# An antibody Fv against a Bacillota antibiotic biosynthesis monooxygenase

The starting design is an antibody Fv that sits across a helical stretch and the adjoining strand of an antibiotic biosynthesis monooxygenase from Bacillota. The structures and binding outcomes here are all predictions, with no measurements to back them.

Target sequence: MSNNRENVILYIRFKIKSGKKEEFRELLSANMRAMEHEPAFVSAVLSDDIDNSNEVTLFEIWKGTKESWLKEELPKPYRKRYENKLVDLIDERMISYLTPTNEWRTNLTNNKID

Starting design: VH: QVQLQESGPGLVKPSETLSLTCTVSGFLSDLLYYHWVRQAPGKGLEWLGVINVQDLEAYNTPFTSRLTISVDTSKNQFSLKLSSVTAADTAVYYCARDKKDAFDHWGQGTLVTVSS VL: EIVLTQSPDFQSVTPKEKVTITCRASQSVDDALHWYQQKPDQSPKLLIKHVDELVSGIPSRFSGSGSGTDFTLTINSLEAEDAATYYCQQSDRWRYTFGQGTKLEIK

The two are predicted to dock like this:
């Protein structure tokens, strides 16, 4: 298949400090609002961990590669300010950079052919 | 308390690669950043680059073609390699920890002399 | 590149005097401005972070102020041990930069 791999996925897991979840959500929401205006941004899903109430995951899709994201997106001032505030709110962060290989999705509506 | 310690050869020949390692006591935090800064004799401080344990890297623009910073979490170390050195690269090299944008801990520094 | 220009380059001062060192940025760095002290043959030491946050263990005679492009480090009653070179540093964006330094000597 084509060498036009234009998307990279960032899978991020946060372990939030006790008592900091609301402040964390506020910070993350502000960062997401800035992030969604970036030309390379595709989509993101924020999820609570069902079995670990102090853990949250973020699944981001961006145009480009790991290299281009690190070079062009990470250095932006809004992300640096976000990173600095995050230090006080979380105990741990893991980031995985992934190449999408296949996509399956279902219809979001119950449409039927007549 | 965290401590940082630079190690590596103090003398490097021109055109060769300068290689330094910084050992961090305790552990490398995935929430913090680790930098290299240098200071030529009698001169001010010059930022070289940064890395974190998730392999996030950035380099000062003049050095992008010859500078590599790497991390080894199993040894609590991060390293610098600067290729094709000249006398202009003679300096004291510091490793430093970045917490919330400020360098709160520095290594003691190591002088590297580039001499033929 | 954000250039930080310190003033003065050098100052000879008498103990117990008030000393003011300025740092001017070529463009706004918001509050991402920090101050370091470096004594001969020693590593830099963080004094103040984010303009005015005094680091734990640093004497209260040190203070910082400013915003945007104009920043000041003040030593209210200079002690002999304060003879050193002082640097400002910006972190508003990657490629951190330092001012050229201000050397203080005791008369």
């Amino acid at each position: 298949m084509s060498n036009n791999r234009e998307n990279v996925i960032l899978y991020i897991r946060f372990k939030i400090k006790s008592g900091k979840k609301e402040e964390f959500r506020e910070l993350l929401s502000a960062n997401m609002r800035a992030m969604e205006h970036e030309p390379a941004f595709v989509s993101a899903v924020l999820s609570d961990d069902i079995d670990n109430s102090n853990e949250v995951t973020l699944f981001e899709i961006w145009k480009g590669t790991k290299e281009s994201w690190l070079k062009e997106e990470l250095p932006k001032p809004y992300r640096k300010r976000y990173e600095n505030k995050l230090v006080d709110l979380i105990d741990e962060r893991m980031i995985s950079y992934l190449t999408p290989t296949n996509e399956w999705r279902t219809n979001l509506t119950n449409n039927k052919i007549d | 308390q965290v401590q940082l310690q630079e190690s590596g050869p103090g003398l490097v020949k021109p055109s060769e690669t300068l290689s330094l390692t910084c050992t961090v006591s305790g552990f490398l935090s995935d929430l913090l950043y680790y930098h290299w800064v240098r200071q030529a004799p009698g001169k001010g401080l010059e930022w070289l680059g940064v890395i974190n344990v998730q392999d996030l890297e950035a380099y000062n623009t003049p050095f992008t073609s010859r500078l590599t910073i790497s991390v080894d979490t199993s040894k609590n170390q991060f390293s610098l390699k600067l290729s094709s050195v000249t006398a202009a690269d003679t300096a004291v090299y510091y490793c430093a920890r970045d917490k919330k944008d400020a360098f709160d801990h520095w290594g003691q520094g190591t002088l590297v002399t580039v001499s033929s | 590149e954000i250039v930080l220009t310190q003033s003065p380059d050098f100052q000879s001062v008498t103990p117990k005097e008030k000393v003011t060192i300025t740092c001017r940025a070529s463009q706004s760095v918001d509050d991402a401005l920090h101050w370091y002290q470096q004594k001969p043959d020693q590593s830099p030491k963080l004094l103040i972070k984010h303009v005015d946050e005094l680091v734990s263990g640093i004497p209260s005679r040190f203070s910082g102020s400013g915003s945007g492009t104009d920043f000041t480090l003040t030593i209210n009653s200079l002690e002999a041990e304060d003879a050193a070179t002082y640097y400002c540093q910006q972190s508003d964006r990657w490629r951190y930069t330092f001012g050229q330094g201000t050397k203080l000597e005791i008369k």

Binder residues are marked HC or LC for the heavy or light chain and numbered sequentially along each; unmarked residues belong to the target.

Along the strand, HC D30 hydrogen-bonds to the R93 backbone, while HC L31 rests against I90 and HC Q54 against I95. On the helices, HC L56 covers L70 and L74, and HC Y33 hydrogen-bonds to E83. HC K100 lies over V87 and pairs with D88, and HC D101 makes a salt bridge to K80 and a hydrogen bond to N84. In CDR-L3, LC D92 pairs with R81, LC W94 lies against P75 and K80, and LC Y96 hydrogen-bonds to K80.

## CDR-L3 and the target's prolines

The first design combines HC E57→H, LC D92→Y and LC W94→F, and predicted affinity increases sharply. LC Y92 trades the R81 salt bridge for contact with P77, a natural partner for an aromatic ring. LC F94 keeps P75 and K80, reaches L74 and forms a main-chain hydrogen bond with P75. HC H57 finds L70, where the glutamate had no steady partner, and HC Q54 now engages R93. Better nonpolar coverage may explain the gain, though no single mutation can take the credit. This becomes the parent sequence, the baseline for further mutations.

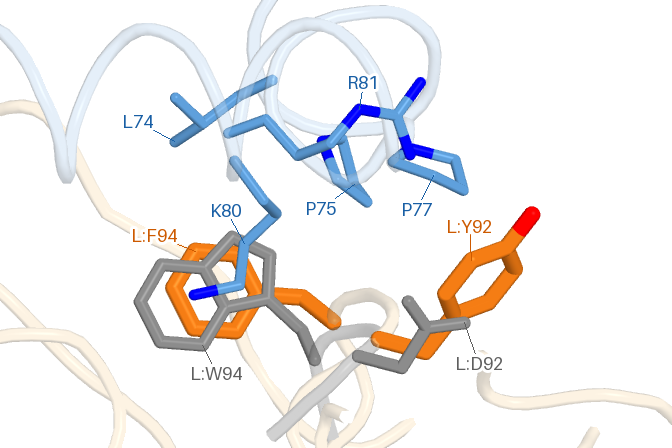
LC W94→F and LC D92→Y beside L74, P75, P77, K80 and R81, with old side chains gray, new ones orange and target residues blue. Here and below, any dashes link polar atoms that lie close in one sampled model; the text goes by what most predictions agree on, which may be fewer bonds.

With LC Y92→Q, computed binding goes down steeply. Glutamine loses P77 and finds nothing lasting in its place. The pose shifts, and HC Q54 releases R93, which pairs with HC D30 instead. The ring seems to help position the whole Fv, and it stays.

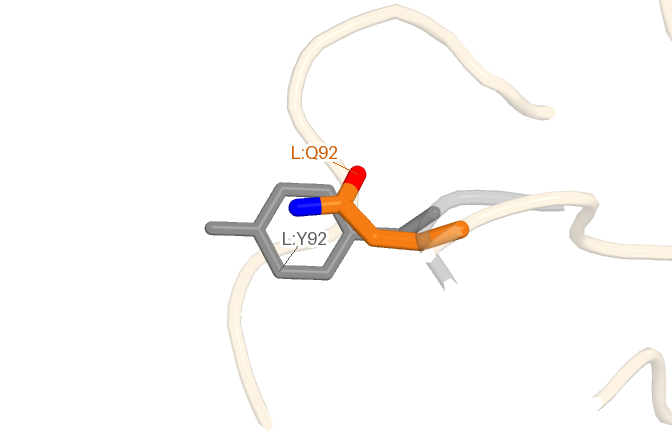
LC Y92→Q, with the old binder laid onto the new pose.

Pairing HC N52→Q with LC R93→P is predicted to be very damaging. Either amide at HC 52 only grazes target R93. The proline keeps P77 and adds P75, but LC F94 loses its main-chain hydrogen bond, LC Y96 its packing against K80, and HC Q54 its bond to the R93 side chain. Proline may constrain the loop unfavorably, though its effect is not isolated. Neither mutation is kept.

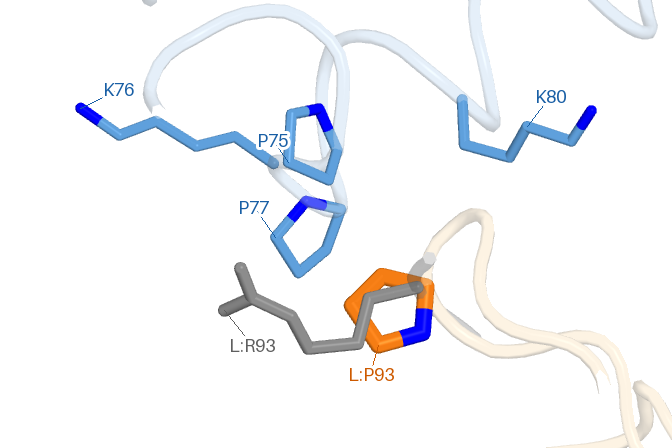
LC R93→P beside P75, K76, P77 and K80.

## CDR-H2 between helix and strand

The design carrying HC Q54→N, HC D55→L and HC L56→M is expected to be a much weaker binder. The shorter HC N54 bonds to the I95 backbone and no longer holds R93. HC L55 gives up the aspartate's salt bridge to K66, while HC M56 covers W69, L74 and I95 as leucine does. Contacts from HC L31 to V87 and from LC F94 to the P75 backbone also go. The lost polar links are plausible causes, and the parent sequence stands.

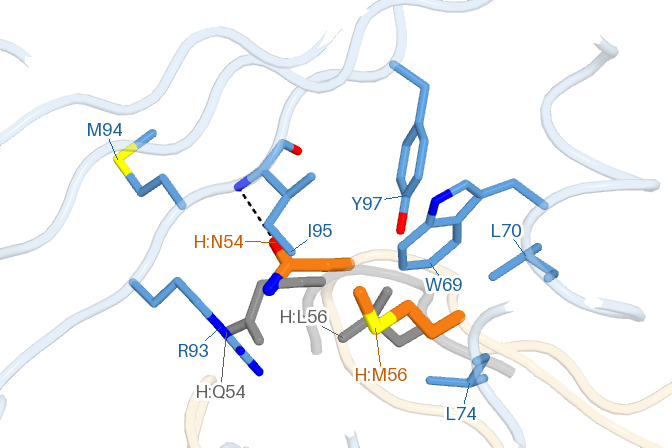
HC L56→M and HC Q54→N among W69, L74, R93, I95 and Y97.

When HC N52→D, HC L56→I and HC H57→F come together, predicted affinity decreases greatly. The Fv cannot be placed reliably on the target, so there are no new contacts to explain the result. The design is set aside.

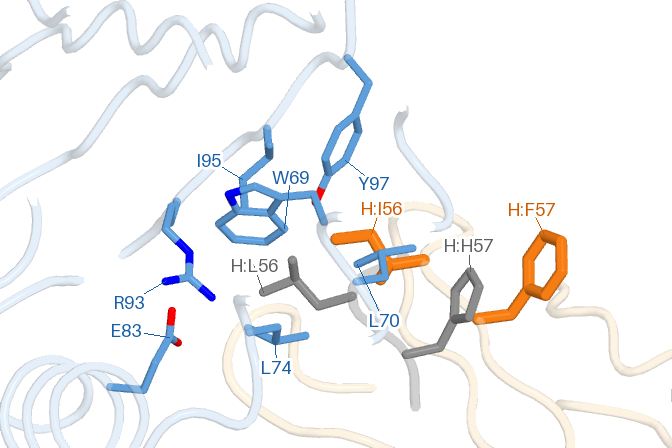
HC L56→I and HC H57→F with W69, L70, L74 and I95.

## Around K80 and the strand edge

LC S91→R with LC F94→L sends computed binding far down. Serine only skirts K80, whereas arginine puts a positive charge against it. Leucine holds none of the phenylalanine's contacts with L74, P75 and K80, the pose moves, and HC Q54 again cedes R93 to HC D30. Repulsion and the missing ring could both contribute, and neither mutation is retained.

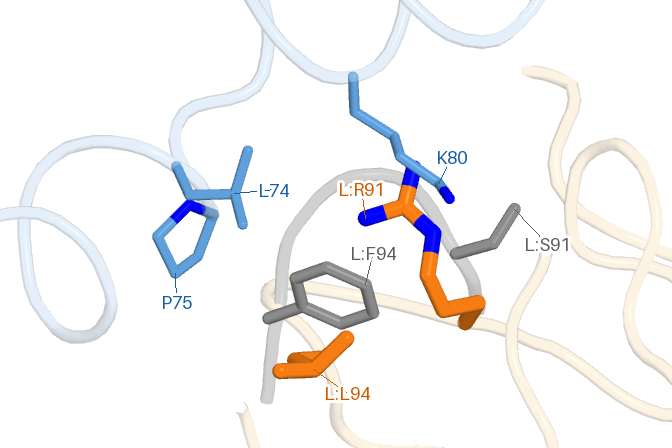
LC F94→L and LC S91→R near L74, P75 and K80.

HC D30→N, on its own, is predicted to be advantageous. The aspartate bonds to the R93 backbone but sits close to the acidic E92. Asparagine keeps the bond and settles against E92, so relief of repulsion is the likely explanation. HC L31 gains D91 and loses V87, HC Q54 gains M94, and LC F94 exchanges P75 for E83. The mutation joins the parent sequence.

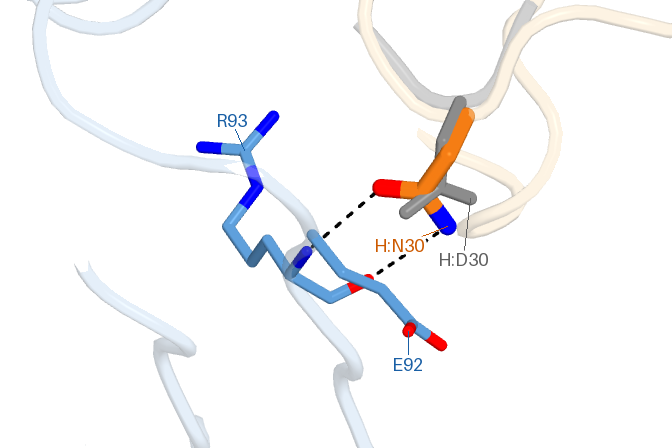
HC D30→N next to E92 and R93.

For HC L31→N plus HC D101→Q, predicted affinity decreases. HC N31 leaves I90 and D91 for V87, and HC Q101 keeps the N84 hydrogen bond without the K80 salt bridge. Other contacts slip too, including HC K100 on V87 and LC Y92 on P77. A polar amide may suit the I90 surface less well than leucine, but the two effects cannot be separated. Both mutations are dropped.

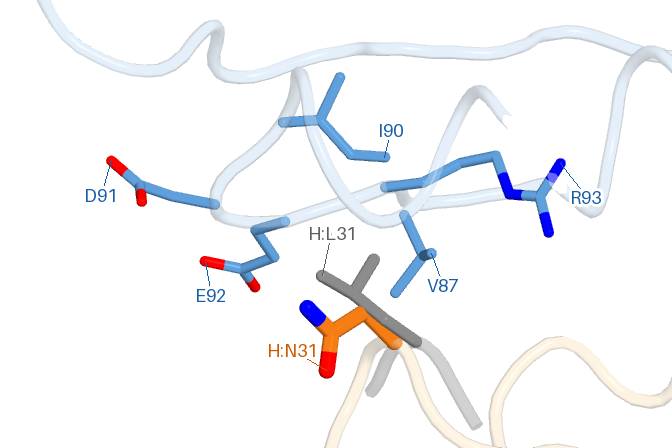
HC L31→N among V87, I90, D91, E92 and R93.

HC D101→G with LC R93→T is expected to give a stronger binder. Glycine gives up the bonds to K80 and N84, and threonine touches P77 as arginine does, so the contacts do not explain the gain. Perhaps the aspartate costs more to desolvate than it returns, or one of the loops sits more easily. Either way, this salt bridge appears dispensable here. Both mutations enter the parent sequence.

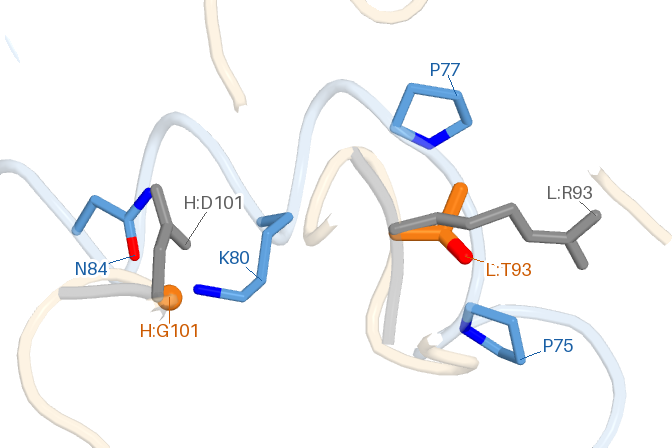
LC R93→T and HC D101→G with P75, P77, K80 and N84.

## Along the K66–L74 helix

Combining HC D55→L and LC T93→G makes computed binding go down. Leucine loses the K66 salt bridge and only brushes K66, L70 and Y97, while glycine lets go of P77. Either loss could account for the result, and the parent sequence is unchanged.

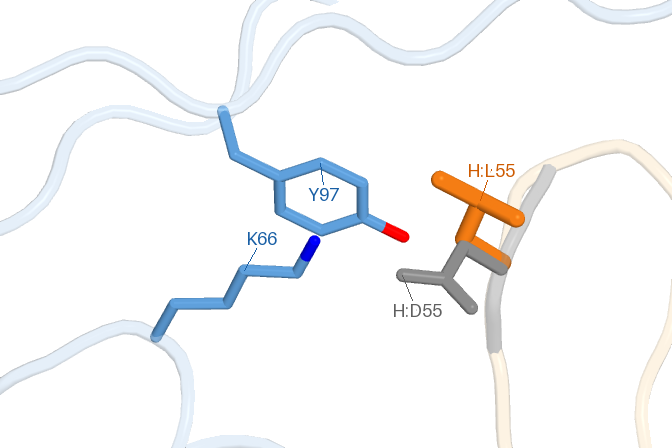
HC D55→L near K66 and Y97.

HC H57→F is predicted to be tolerated, with essentially no change. Both rings lean on L70, so histidine's polar atoms seem to matter little. Although the background differs, this points to HC N52→D or HC L56→I as the likelier trouble in the earlier design that included this phenylalanine. Histidine stays.

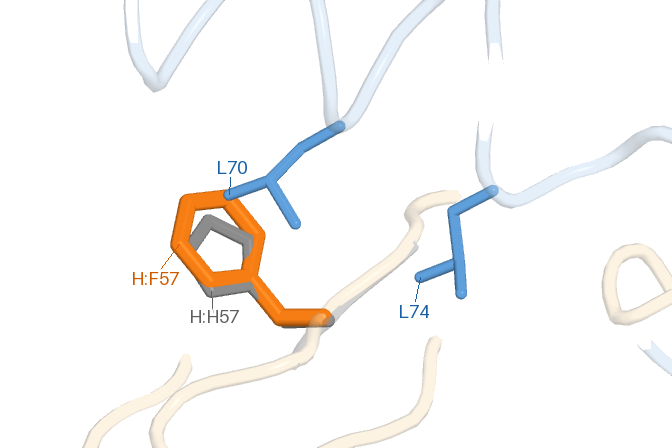
HC H57→F beside L70 and L74.

After LC R95→H, predicted affinity is about the same. Histidine keeps the contact with P75 but loses arginine's hydrogen bond to the K71 backbone, which suggests that bond is worth little. The parent sequence keeps arginine.

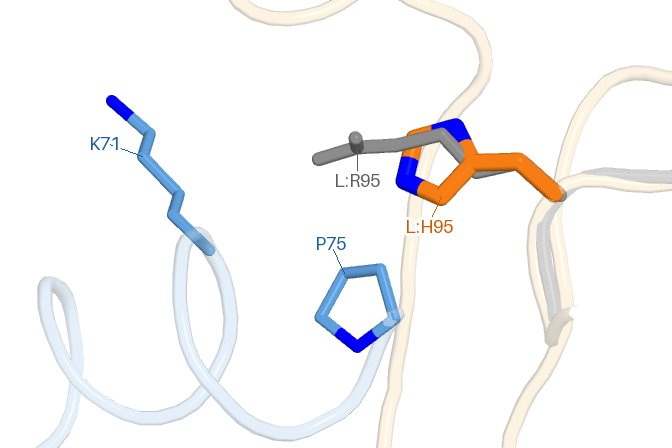
LC R95→H beside K71 and P75.

HC H57→Y leaves computed binding roughly level. Tyrosine rests on L70 as histidine does, and HC L56 loses touch with L74 at no evident net cost. The position seems indifferent among these rings, and the mutation is not adopted.

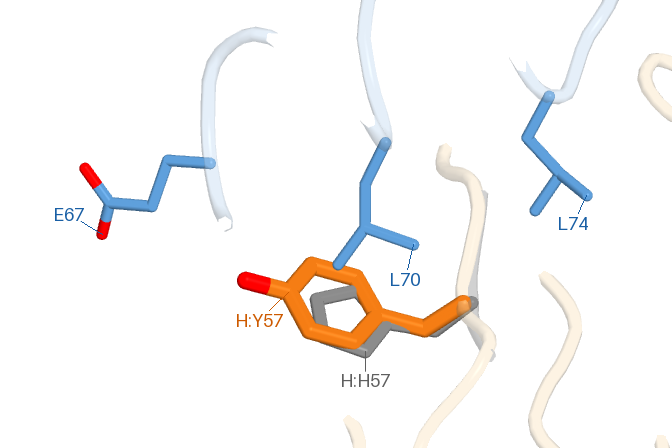
HC H57→Y with E67, L70 and L74.

The design with HC N52→M and HC D55→Y is expected to be a far weaker binder. Methionine, like asparagine, scarcely reaches R93. Tyrosine leaves K66 for M94 and I95, with a main-chain hydrogen bond to Y97. Meanwhile HC N30 loses E92 and the R93 backbone, and HC L31 also loses E92. The new packing apparently cannot repay the lost salt bridge and the loosened CDR-H1, and the design is discarded.

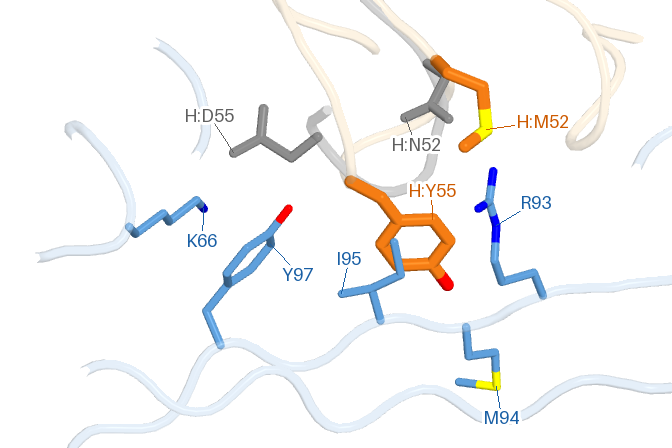
HC D55→Y and HC N52→M among K66, R93, M94, I95 and Y97.

HC D55→P alone is predicted to be damaging. The K66 salt bridge goes, and the proline's backbone takes over the Y97 hydrogen bond from HC Q54, which also loses M94. Every replacement tried at HC 55 removes that bridge and accompanies lower computed binding. This argues for the charge pair, though proline may also distort the loop. Aspartate remains.

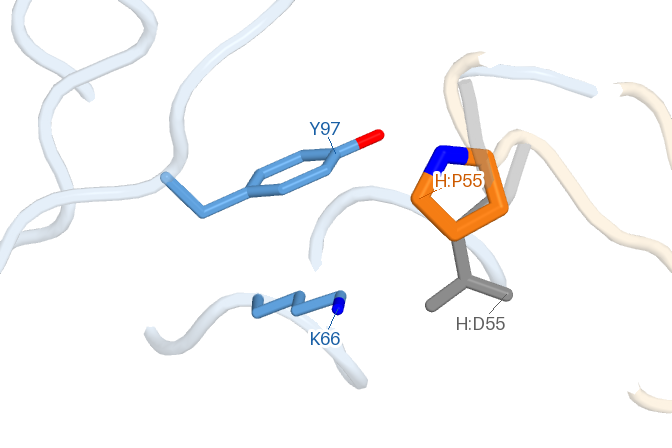
HC D55→P near K66 and Y97.

## CDR-H3 and the N84–D88 turn

With HC K100→W and LC Y92→V, predicted affinity decreases. Tryptophan spreads over N84, V87 and D88 and bonds to the N84 backbone, but it cannot replace lysine's salt bridge to D88. Valine hardly reaches P77. Either loss may be responsible, and neither mutation is carried forward.

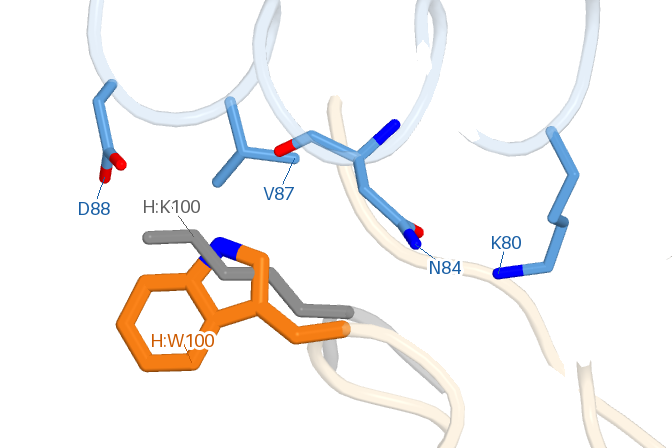
HC K100→W with K80, N84, V87 and D88.

## The interface as a whole

The best design carries HC D30→N, HC E57→H, HC D101→G, LC D92→Y, LC R93→T and LC W94→F. It is expected to be a much stronger binder than the start, and its interface is modelled with confidence.

Final sequence: VH: QVQLQESGPGLVKPSETLSLTCTVSGFLSNLLYYHWVRQAPGKGLEWLGVINVQDLHAYNTPFTSRLTISVDTSKNQFSLKLSSVTAADTAVYYCARDKKGAFDHWGQGTLVTVSS VL: EIVLTQSPDFQSVTPKEKVTITCRASQSVDDALHWYQQKPDQSPKLLIKHVDELVSGIPSRFSGSGSGTDFTLTINSLEAEDAATYYCQQSYTFRYTFGQGTKLEIK

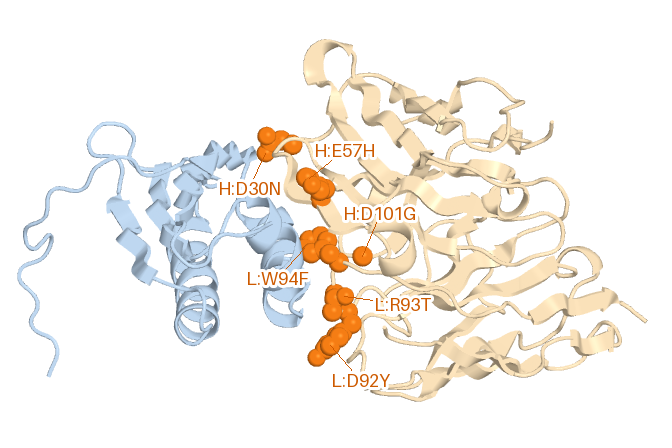
The whole final complex, with the target pale blue, the binder pale orange and side chains that differ from the start as orange spheres.

The predictions favor aromatic rings on the surface around L74, P77 and K80: tyrosine at LC 92 most clearly, and probably phenylalanine at LC 94. On the strand, they favor a neutral amide at HC 30, which bonds to the R93 backbone without repelling E92. An acid at HC 55 suits K66.

Less certainly, because the evidence comes from combined mutations, they favor glutamine at HC 54 to reach R93, lysine at HC 100 opposite D88, and leucines at HC 31 and HC 56 against I90 and the W69, L74 and I95 patch. Glycine at HC 101 and threonine at LC 93 are favored as a pair. HC 57 accepts histidine, phenylalanine or tyrosine, and LC 95 accepts arginine or histidine.

The predictions discourage like charges beside E92 or K80, proline at HC 55 and possibly LC 93, and trading the K66 or D88 salt bridge for bulk. Asparagine at HC 52 is also safest left alone: it makes little contact, yet every design that changes it, always alongside other mutations, is predicted to bind far more weakly.